# An antibody Fv against 5-carboxymethyl-2-hydroxymuconate Delta-isomerase

The binder covers a helical face and the adjoining loops of 5-carboxymethyl-2-hydroxymuconate Delta-isomerase from Gammaproteobacteria, a surface where hydrophobic patches lie among charged side chains. All structures and binding effects described here are predicted by computation, and none has been measured.

Target sequence: MPHFVIDCAQEVLEGRDQQAVLRALHQAALASGLFNEAAIKVRINSYATYLAGGSQDPFIHLFAHILDGRTADQRAELSKLMVAELTRLFPEVPKIAANVYEMSRQDYVSRQMLESGDGH

Starting Fv: VH: QVQLVQSGAEVKKPGSSVKVSCKASGYTFANYFTSWVRQAPGQGLEYLGIILLKRNFINYNEKFKGRVTITADKSTSTAYMELSSLRSEDTAVYYCARGTGGPSGRYIYNDVWGQGTMVTVSS VL: DVVMTQSPLSLPVTLGQPASISCRSSQSLPPVLLSKLLYWFQQRPGQSPRRLIYEGSNRDSGVPDRFSGSGSGTDFTLKISRVEAEDVGVYYCMQAYAGRLTFGQGTKLEIK

Modelled complex:
């Protein structure tokens, strides 16, 4: 259910083991206590061409898409946790931010939901 | 073998400056953090600042910002810490330490330490 | 500003007995992350510091298994299951975050 999509400057990833970065972010998301591990999806988009504040300074932004039903405090704590983990992984990158989007339960469907007869 | 070898002990007068060197061997210097930590006699460890050449990253402890300058020379694999406007309170052993870096996607700090450099500031 | 508070500051211990050193972080980050930021160092008399534990509970290579690190919330503990004469020295916790390193005050371990 939850999707953690990282957009970043391409140079942020230079010389990094990207699967190790993804595993660390996966573990942070799991540690939030909000999700079943099997449902967590994490991925990186890197950009060769970008501006951040009108310059080519490196940036990282994490978009979390989660099902509705969490409180504003739970969403805020999730954003805080993910930014803190990204800062731990990339202390040299000052432009790190995250936000949380809610997905409507009314129009969220997975293959597993259809196969279990749940439909929700 | 990974090693950090520091310059020798120094005696300085108040108001002067000191520059301590830390020569790294056995690893790709530019890819690892080098941190600076001091210890006054009978006292605890105090962080001064950190440098990572690969990322053009330097961070200073705010307490020392304006008096401490950390630099490095990739060609000699040597880090430097310069402390200006010395006071008697700056009498300490100054250490450099390596932070583990590389492809793992995270940094792990202070795995190897230099032998320390005694700086004595006396009037 | 982050403060790392160690307790006790002085720890006399009988050879062969256990020892426990506490460290508390004032950092406002989620507690689950704080363990990843936490390090323990040993400084024997007249020597440079030596890393014992990284990221809360991981022992460095060559560190005896009588040393262990653990934590809950903002509170962290270094335990020595059976103190040996070579364990005399000062122990420091450290938090590493955003390129800033913050040490605790140190705990002096002595044999009674």
């Amino acid at each position: 259910m939850p999707h953690f999509v990282i957009d970043c400057a391409q140079e942020v990833l230079e010389g990094r083991d990207q699967q190790a970065v993804l595993r660390a972010l996966h573990q942070a998301a799991l540690a939030s206590g909000l999700f079943n591990e099997a449902a967590i999806k994490v991925r990186i988009n890197s950009y060769a061409t970008y501006l951040a504040g009108g310059s080519q300074d490196p940036f990282i932004h994490l978009f979390a898409h989660i099902l509705d039903g969490r409180t504003a405090d739970q969403r805020a704590e999730l954003s805080k946790l993910m930014v803190a983990e990204l800062t731990r992984l990339f202390p040299e990158v000052p432009k790190i931010a995250a936000n949380v989007y809610e997905m409507s339960r009314q129009d969220y469907v997975s293959r597993q939901m259809l196969e279990s007869g749940d439909g929700h | 073998q990974v090693q950090l070898v520091q310059s020798g002990a120094e005696v300085k007068k108040p108001g002067s400056s000191v520059k301590v060197s830390c020569k790294a061997s056995g690893y790709t210097f530019a890819n690892y953090f080098t941190s600076w930590v001091r210890q006054a006699p009978g006292q605890g460890l105090e962080y001064l600042g950190i440098i990572l050449l690969k990322r053009n990253f330097i961070n200073y402890n705010e307490k020392f910002k304006g008096r401490v300058t950390i630099t490095a020379d990739k060609s000699t694999s040597t880090a430097y810490m310069e402390l200006s406007s010395l006071r008697s309170e700056d009498t300490a052993v100054y250490y450099c330490a390596r932070g583990t870096g590389g492809p793992s996607g995270r940094y792990i700090y202070n795995d190897v330490w230099g032998q320390g450099t005694m700086v004595t500031v006396s009037s | 500003d982050v403060v790392m508070t160690q307790s006790p500051l002085s720890l006399p211990v009988t050879l062969g007995q256990p020892a426990s050193i506490s460290c508390r972080s004032s950092q406002s980050l989620p507690p689950v992350l704080l363990s990843k930021l936490l390090y323990w160092f040993q400084q024997r008399p007249g020597q440079s510091p030596r890393r014992l534990i990284y990221e809360g509970s991981n022992r460095d290579s060559g560190v005896p298994d009588r040393f262990s690190g653990s934590g809950s919330g903002t509170d962290f503990t270094l335990k020595i299951s059976r103190v040996e004469a070579e364990d005399v020295g000062v122990y420091y916790c450290m938090q590493a975050y955003a390129g800033r390193l913050t040490f605790g005050q140190g705990t002096k371990l002595e044999i009674k």

Binder residues are marked HC (heavy chain) or LC (light chain) and numbered sequentially along each chain. Each variant is built on, and compared with, the reference, meaning the best design so far.

## The helical face and its edge

The first variant changes LC lysine 36 to leucine in CDR-L1. The lysine forms a salt bridge with target Glu85 and lies against target Arg88, despite their like charges. Computed binding goes down sharply. The variant cannot be placed reliably on the target, but a plausible reading is that a purely hydrophobic side chain is ill suited to this charged spot.

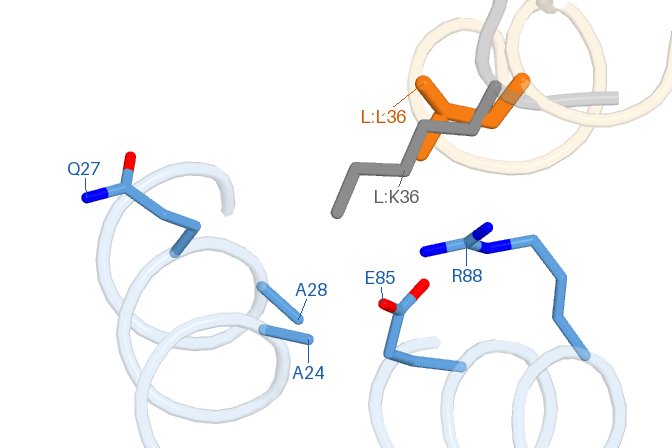
LC lysine 36 to leucine, with the old side chain in gray, the new one in orange and target residues, including Glu85 and Arg88, in blue. In every panel, a dashed line is a polar contact in that particular model; the text follows the consensus of the predictions, so the two can differ.

HC tyrosine 109 to phenylalanine (CDR-H3) comes together with LC alanine 98 to isoleucine (CDR-L3). Both original residues graze target Pro91, and the alanine also brushes target Thr87. The pair comes out far behind in the prediction. No dependable bound structure emerges, so the lost hydroxyl, the added bulk or both could be responsible.

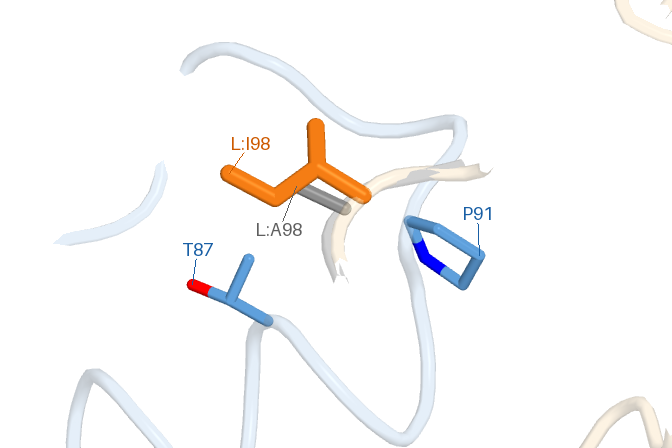
LC alanine 98 to isoleucine, beside target Thr87 and Pro91.

LC valine 32 to isoleucine enlarges a CDR-L1 residue that rests on target Ala31 and Leu81. The mutation is predicted to be tolerated, with no gain. Isoleucine keeps only the Ala31 contact, suggesting that the exact packing here is flexible.

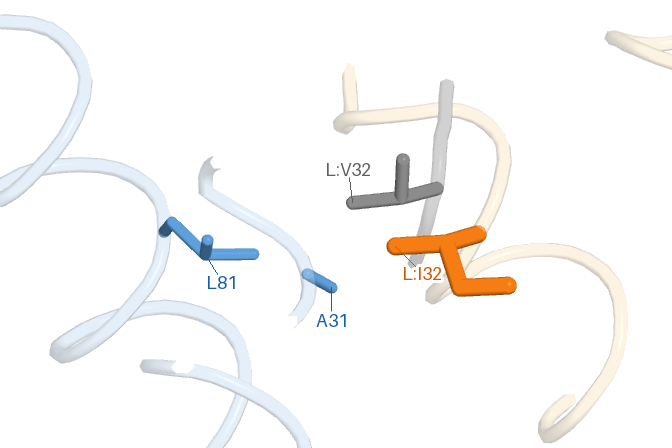
LC valine 32 to isoleucine, with target Ala31 and Leu81.

In the same loop, LC leucine 37 to glutamine replaces a side chain that leans on target Arg88. This variant is predicted to bind worse. Glutamine finds no lasting partner, and LC Val32 and LC Tyr97 lose some packing. The hydrocarbon stretch of the arginine probably favors a nonpolar neighbor here.

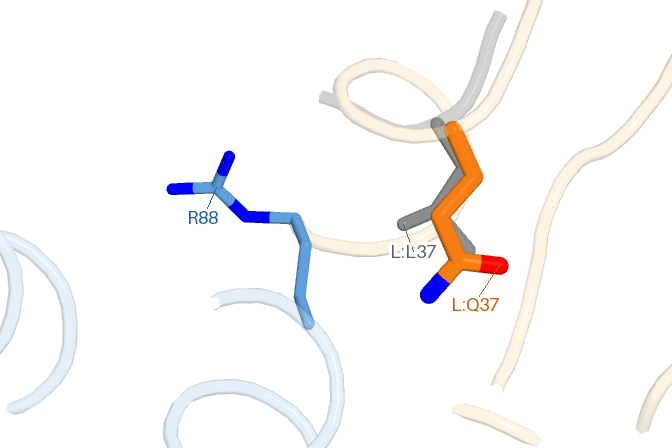
LC leucine 37 to glutamine, next to target Arg88.

## Polar contacts across the site

HC arginine 55 to methionine alters CDR-H2, where the arginine hydrogen bonds to the backbone of target Glu11 and Glu14 and forms a salt bridge with target Glu92. Computed binding stays about level. Methionine lies against target Pro58 and Glu92, so packing may be able to stand in for those polar bonds.

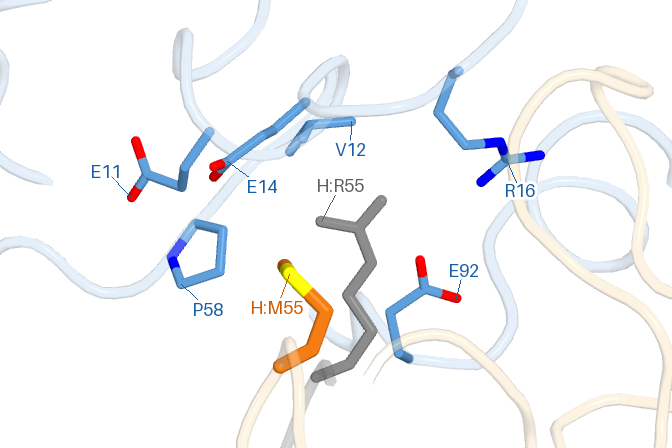
HC arginine 55 to methionine, among target Glu11, Glu14, Pro58 and Glu92.

LC lysine 36 to serine shortens the side chain that pairs with target Glu85 and touches target Arg88. The prediction is essentially unchanged. Serine hydrogen bonds to Arg88 through both backbone and side chain, while HC Arg106 takes up a salt bridge with Glu85. These bonds probably make up for the missing lysine, as leucine's side chain could not.

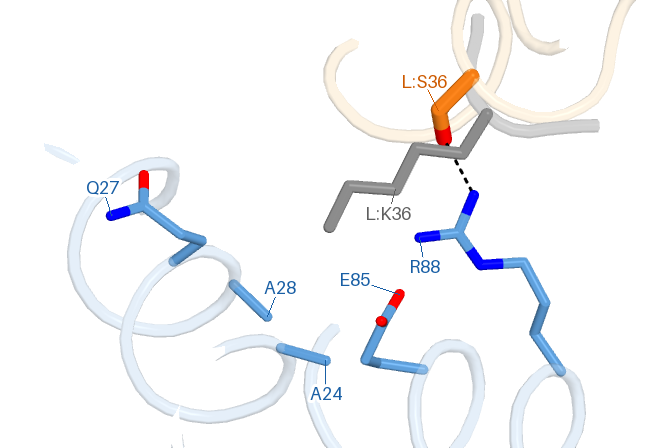
LC lysine 36 to serine, with target Glu85 and Arg88.

In CDR-H3, HC serine 104 to asparagine changes a residue that only skims target Asp17, Ala20 and Val21. There is no clear predicted gain or loss. Asparagine just reaches Asp17, apparently trading one marginal contact for another.

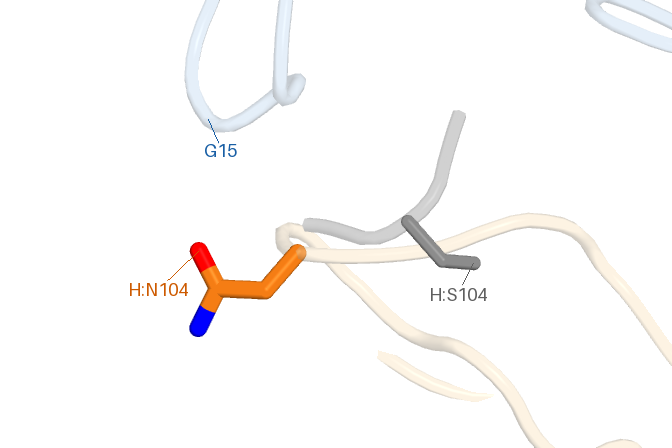
HC serine 104 to asparagine near target Gly15, with the old binder laid onto the new pose.

## The helix from target Lys80 to Leu89

LC proline 30 to valine removes a CDR-L1 ring that sits against target Lys80 and Leu81. The variant comes out even in the prediction. Valine covers the same residues, which suggests that a compact nonpolar side chain is enough.

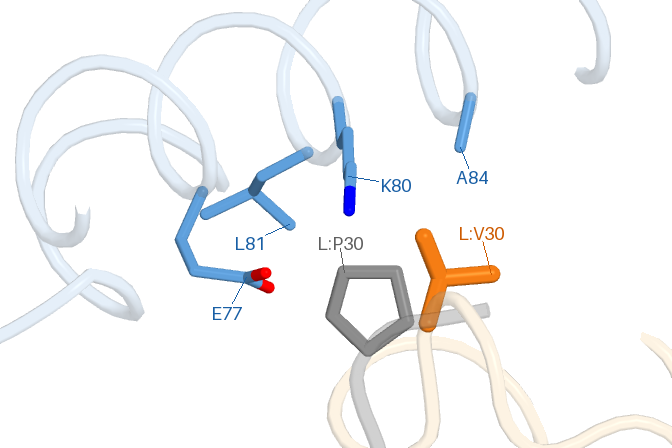
LC proline 30 to valine, facing target Lys80 and Leu81.

LC tyrosine 97 to valine replaces the CDR-L3 aromatic ring lying over target Ala84 and Thr87. The result is a large predicted loss. Valine makes no sustained contact, and LC Val32 also comes away from target Ala31 and Leu81. The ring's reach seems to help seat the light chain on the helix.

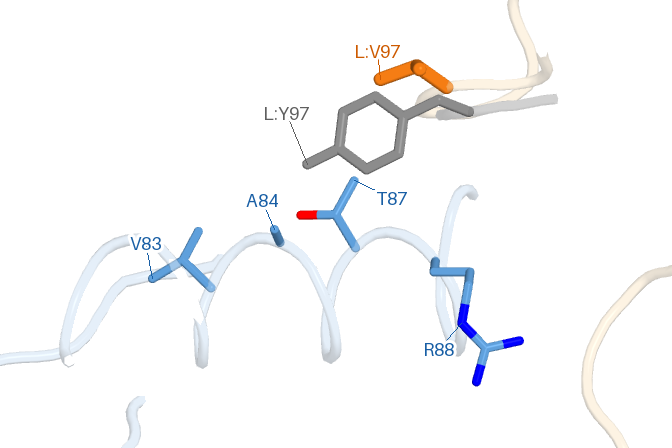
LC tyrosine 97 to valine, with target Ala84, Thr87 and Arg88.

HC arginine 106 to glycine removes a CDR-H3 side chain that touches target Leu89 and sits near the likewise positive target Arg88. Computed binding goes up, and this variant becomes the reference. Glycine itself makes little contact, but HC Ser104 now hydrogen bonds to Arg88 and LC Tyr97 to the backbone of target Ala84, while LC Ser28 loses its bond to target Lys80. Relief of charge repulsion, perhaps helped by a more flexible backbone, likely lets the loop settle around Arg88.

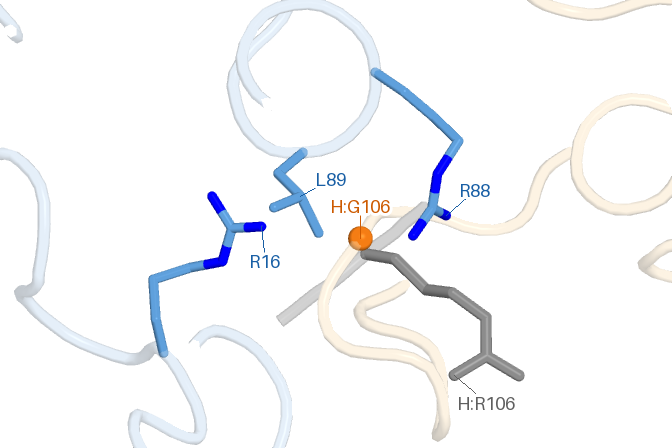
HC arginine 106 to glycine, among target Arg16, Arg88 and Leu89.

## The loop at target Pro91 and the patch around target Leu81

HC tyrosine 107 to proline changes the next CDR-H3 residue. In the new reference, the tyrosine contacts target Arg16, Pro91 and Glu92, and hydrogen bonds to the arginine and glutamate. Predicted binding holds steady. Proline retains just the Pro91 contact, implying that the hydrogen bonds add little overall.

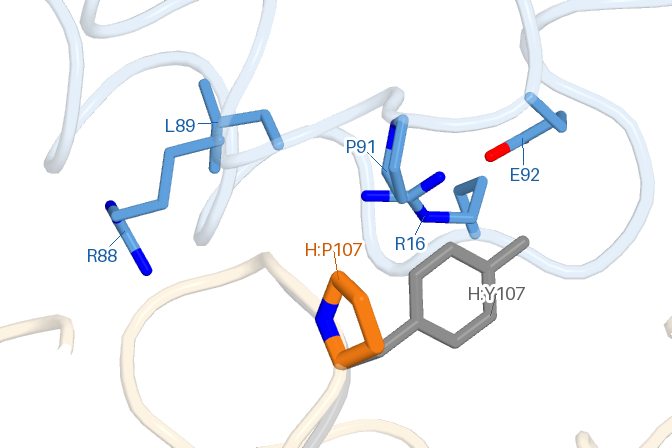
HC tyrosine 107 to proline, with target Arg16, Pro91 and Glu92.

LC valine 32 to methionine lengthens a side chain that now rests only on target Ala31. The change is predicted to be neutral. Methionine reaches target Leu81 as well, another sign that this contact has little influence at this position.

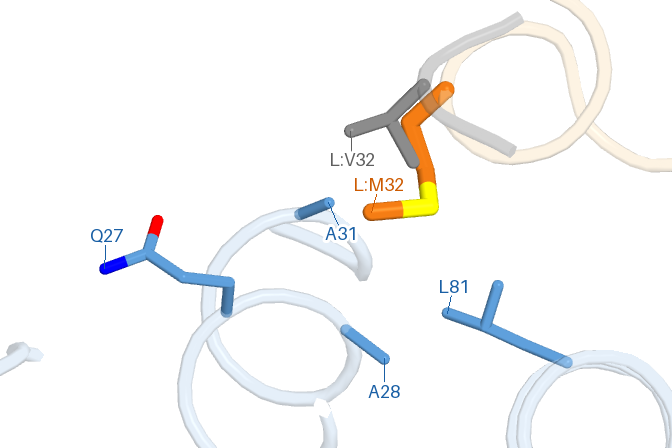
LC valine 32 to methionine, near target Ala31 and Leu81.

HC phenylalanine 57 to tyrosine adds a hydroxyl to the CDR-H2 ring covering target Pro91 and Glu92. Computed binding hardly moves. The contacts are the same, so the shared ring presumably does the work.

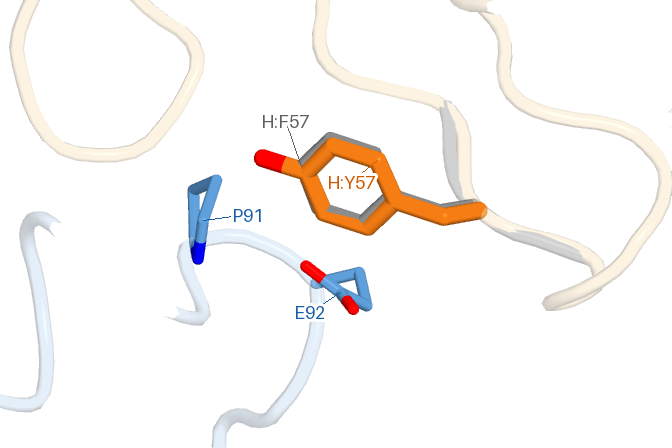
HC phenylalanine 57 to tyrosine, beside target Pro91 and Glu92.

LC leucine 33 to isoleucine shifts the branch point of a CDR-L1 side chain touching target Ala84, Glu85 and Arg88. The mutation is predicted to be advantageous and joins HC Gly106 in the reference. Isoleucine keeps Ala84 and Glu85 but meets target Leu81 instead of Arg88, possibly a closer fit to the hydrophobic part of the helix.

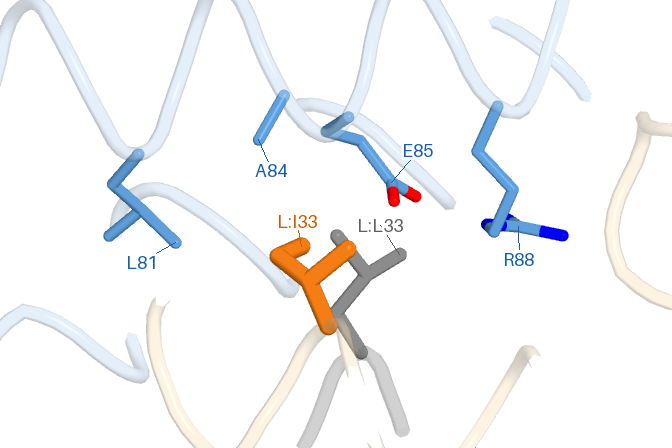
LC leucine 33 to isoleucine, with target Leu81, Ala84, Glu85 and Arg88.

HC tyrosine 107 to proline recurs on this updated reference, where the tyrosine lies against target Arg16 and Pro91. It comes out neither ahead nor behind in the prediction and is not kept. Proline again holds Pro91. The salt bridge from HC Arg55 to target Glu92 disappears along with some packing elsewhere, and the contacts do not explain why this costs so little.

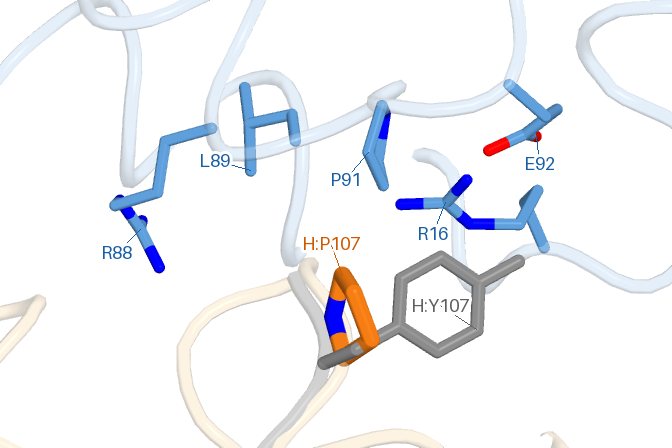
HC tyrosine 107 to proline, shown with target Arg16, Pro91 and Glu92.

## Around target Arg88 and Arg16

LC lysine 36 to aspartate reverses the charge of the residue that pairs with target Glu85 and flanks target Arg88. The reversal is predicted to be damaging. Aspartate still touches Arg88, but its negative charge lies close to Glu85, probably turning an attraction into a repulsion.

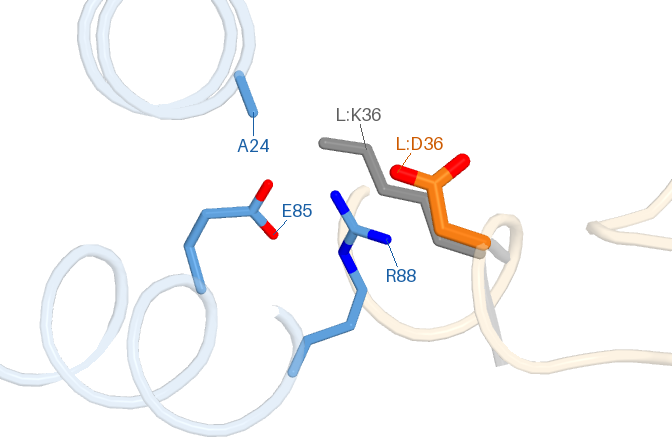
LC lysine 36 to aspartate, with target Ala24, Glu85 and Arg88.

HC glycine 101 to isoleucine in CDR-H3 is combined with LC leucine 37 to isoleucine. The glycine has no regular contact with the target, while the leucine leans on target Arg88. This variant is predicted to bind better, and both mutations are kept. HC Ile101 reaches target Arg16, and LC Ile37 preserves the Arg88 contact. In CDR-H2, HC Leu52 meets target Glu92 and HC Lys54 takes over the bond to the backbone of target Glu14 from HC Arg55, which also loses its salt bridge. Added packing against Arg16 is a plausible cause, but neither mutation is tested alone.

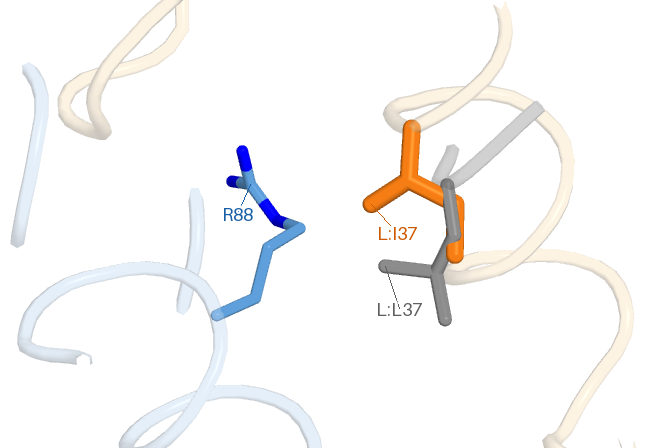
LC leucine 37 to isoleucine, next to target Arg88.

## The interface as a whole

The best design of the series carries HC glycine 101 to isoleucine, HC arginine 106 to glycine, LC leucine 33 to isoleucine and LC leucine 37 to isoleucine. It is predicted to bind far better than the starting Fv, with a confidently modelled interface.

Final Fv: VH: QVQLVQSGAEVKKPGSSVKVSCKASGYTFANYFTSWVRQAPGQGLEYLGIILLKRNFINYNEKFKGRVTITADKSTSTAYMELSSLRSEDTAVYYCARGTIGPSGGYIYNDVWGQGTMVTVSS VL: DVVMTQSPLSLPVTLGQPASISCRSSQSLPPVILSKILYWFQQRPGQSPRRLIYEGSNRDSGVPDRFSGSGSGTDFTLKISRVEAEDVGVYYCMQAYAGRLTFGQGTKLEIK

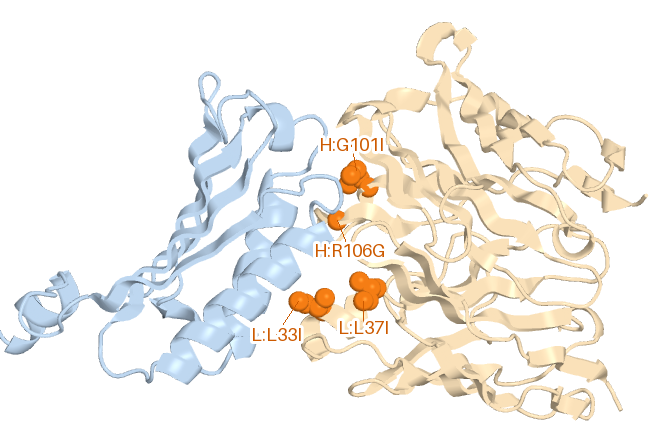
The final complex, with the target in pale blue, the binder in pale orange and the side chains that differ from the start as orange spheres.

On the helical face, the predictions favor hydrophobic cover of target Leu81, Ala84 and Thr87. That means isoleucine over leucine at LC 33 and the long reach of tyrosine at LC 97, with more freedom among nonpolar side chains at LC 30 and LC 32. Target Arg88 is the hub of the site, taking a salt bridge from LC Glu55, hydrogen bonds from HC Ser104 and aliphatic packing from LC 37. Beside it, glycine is favored at HC 106, and either lysine or serine serves at LC 36.

Over the target's loops, HC Phe33, Phe57 and Tyr107 surround target Pro91, and HC Ile101 meets target Arg16. This side appears more permissive, accepting methionine at HC 55, tyrosine at HC 57 and proline at HC 107.

The predictions argue against arginine at HC 106, leucine or aspartate at LC 36, a polar glutamine at LC 37, a short valine at LC 97, and the combination of HC Phe109 with LC Ile98.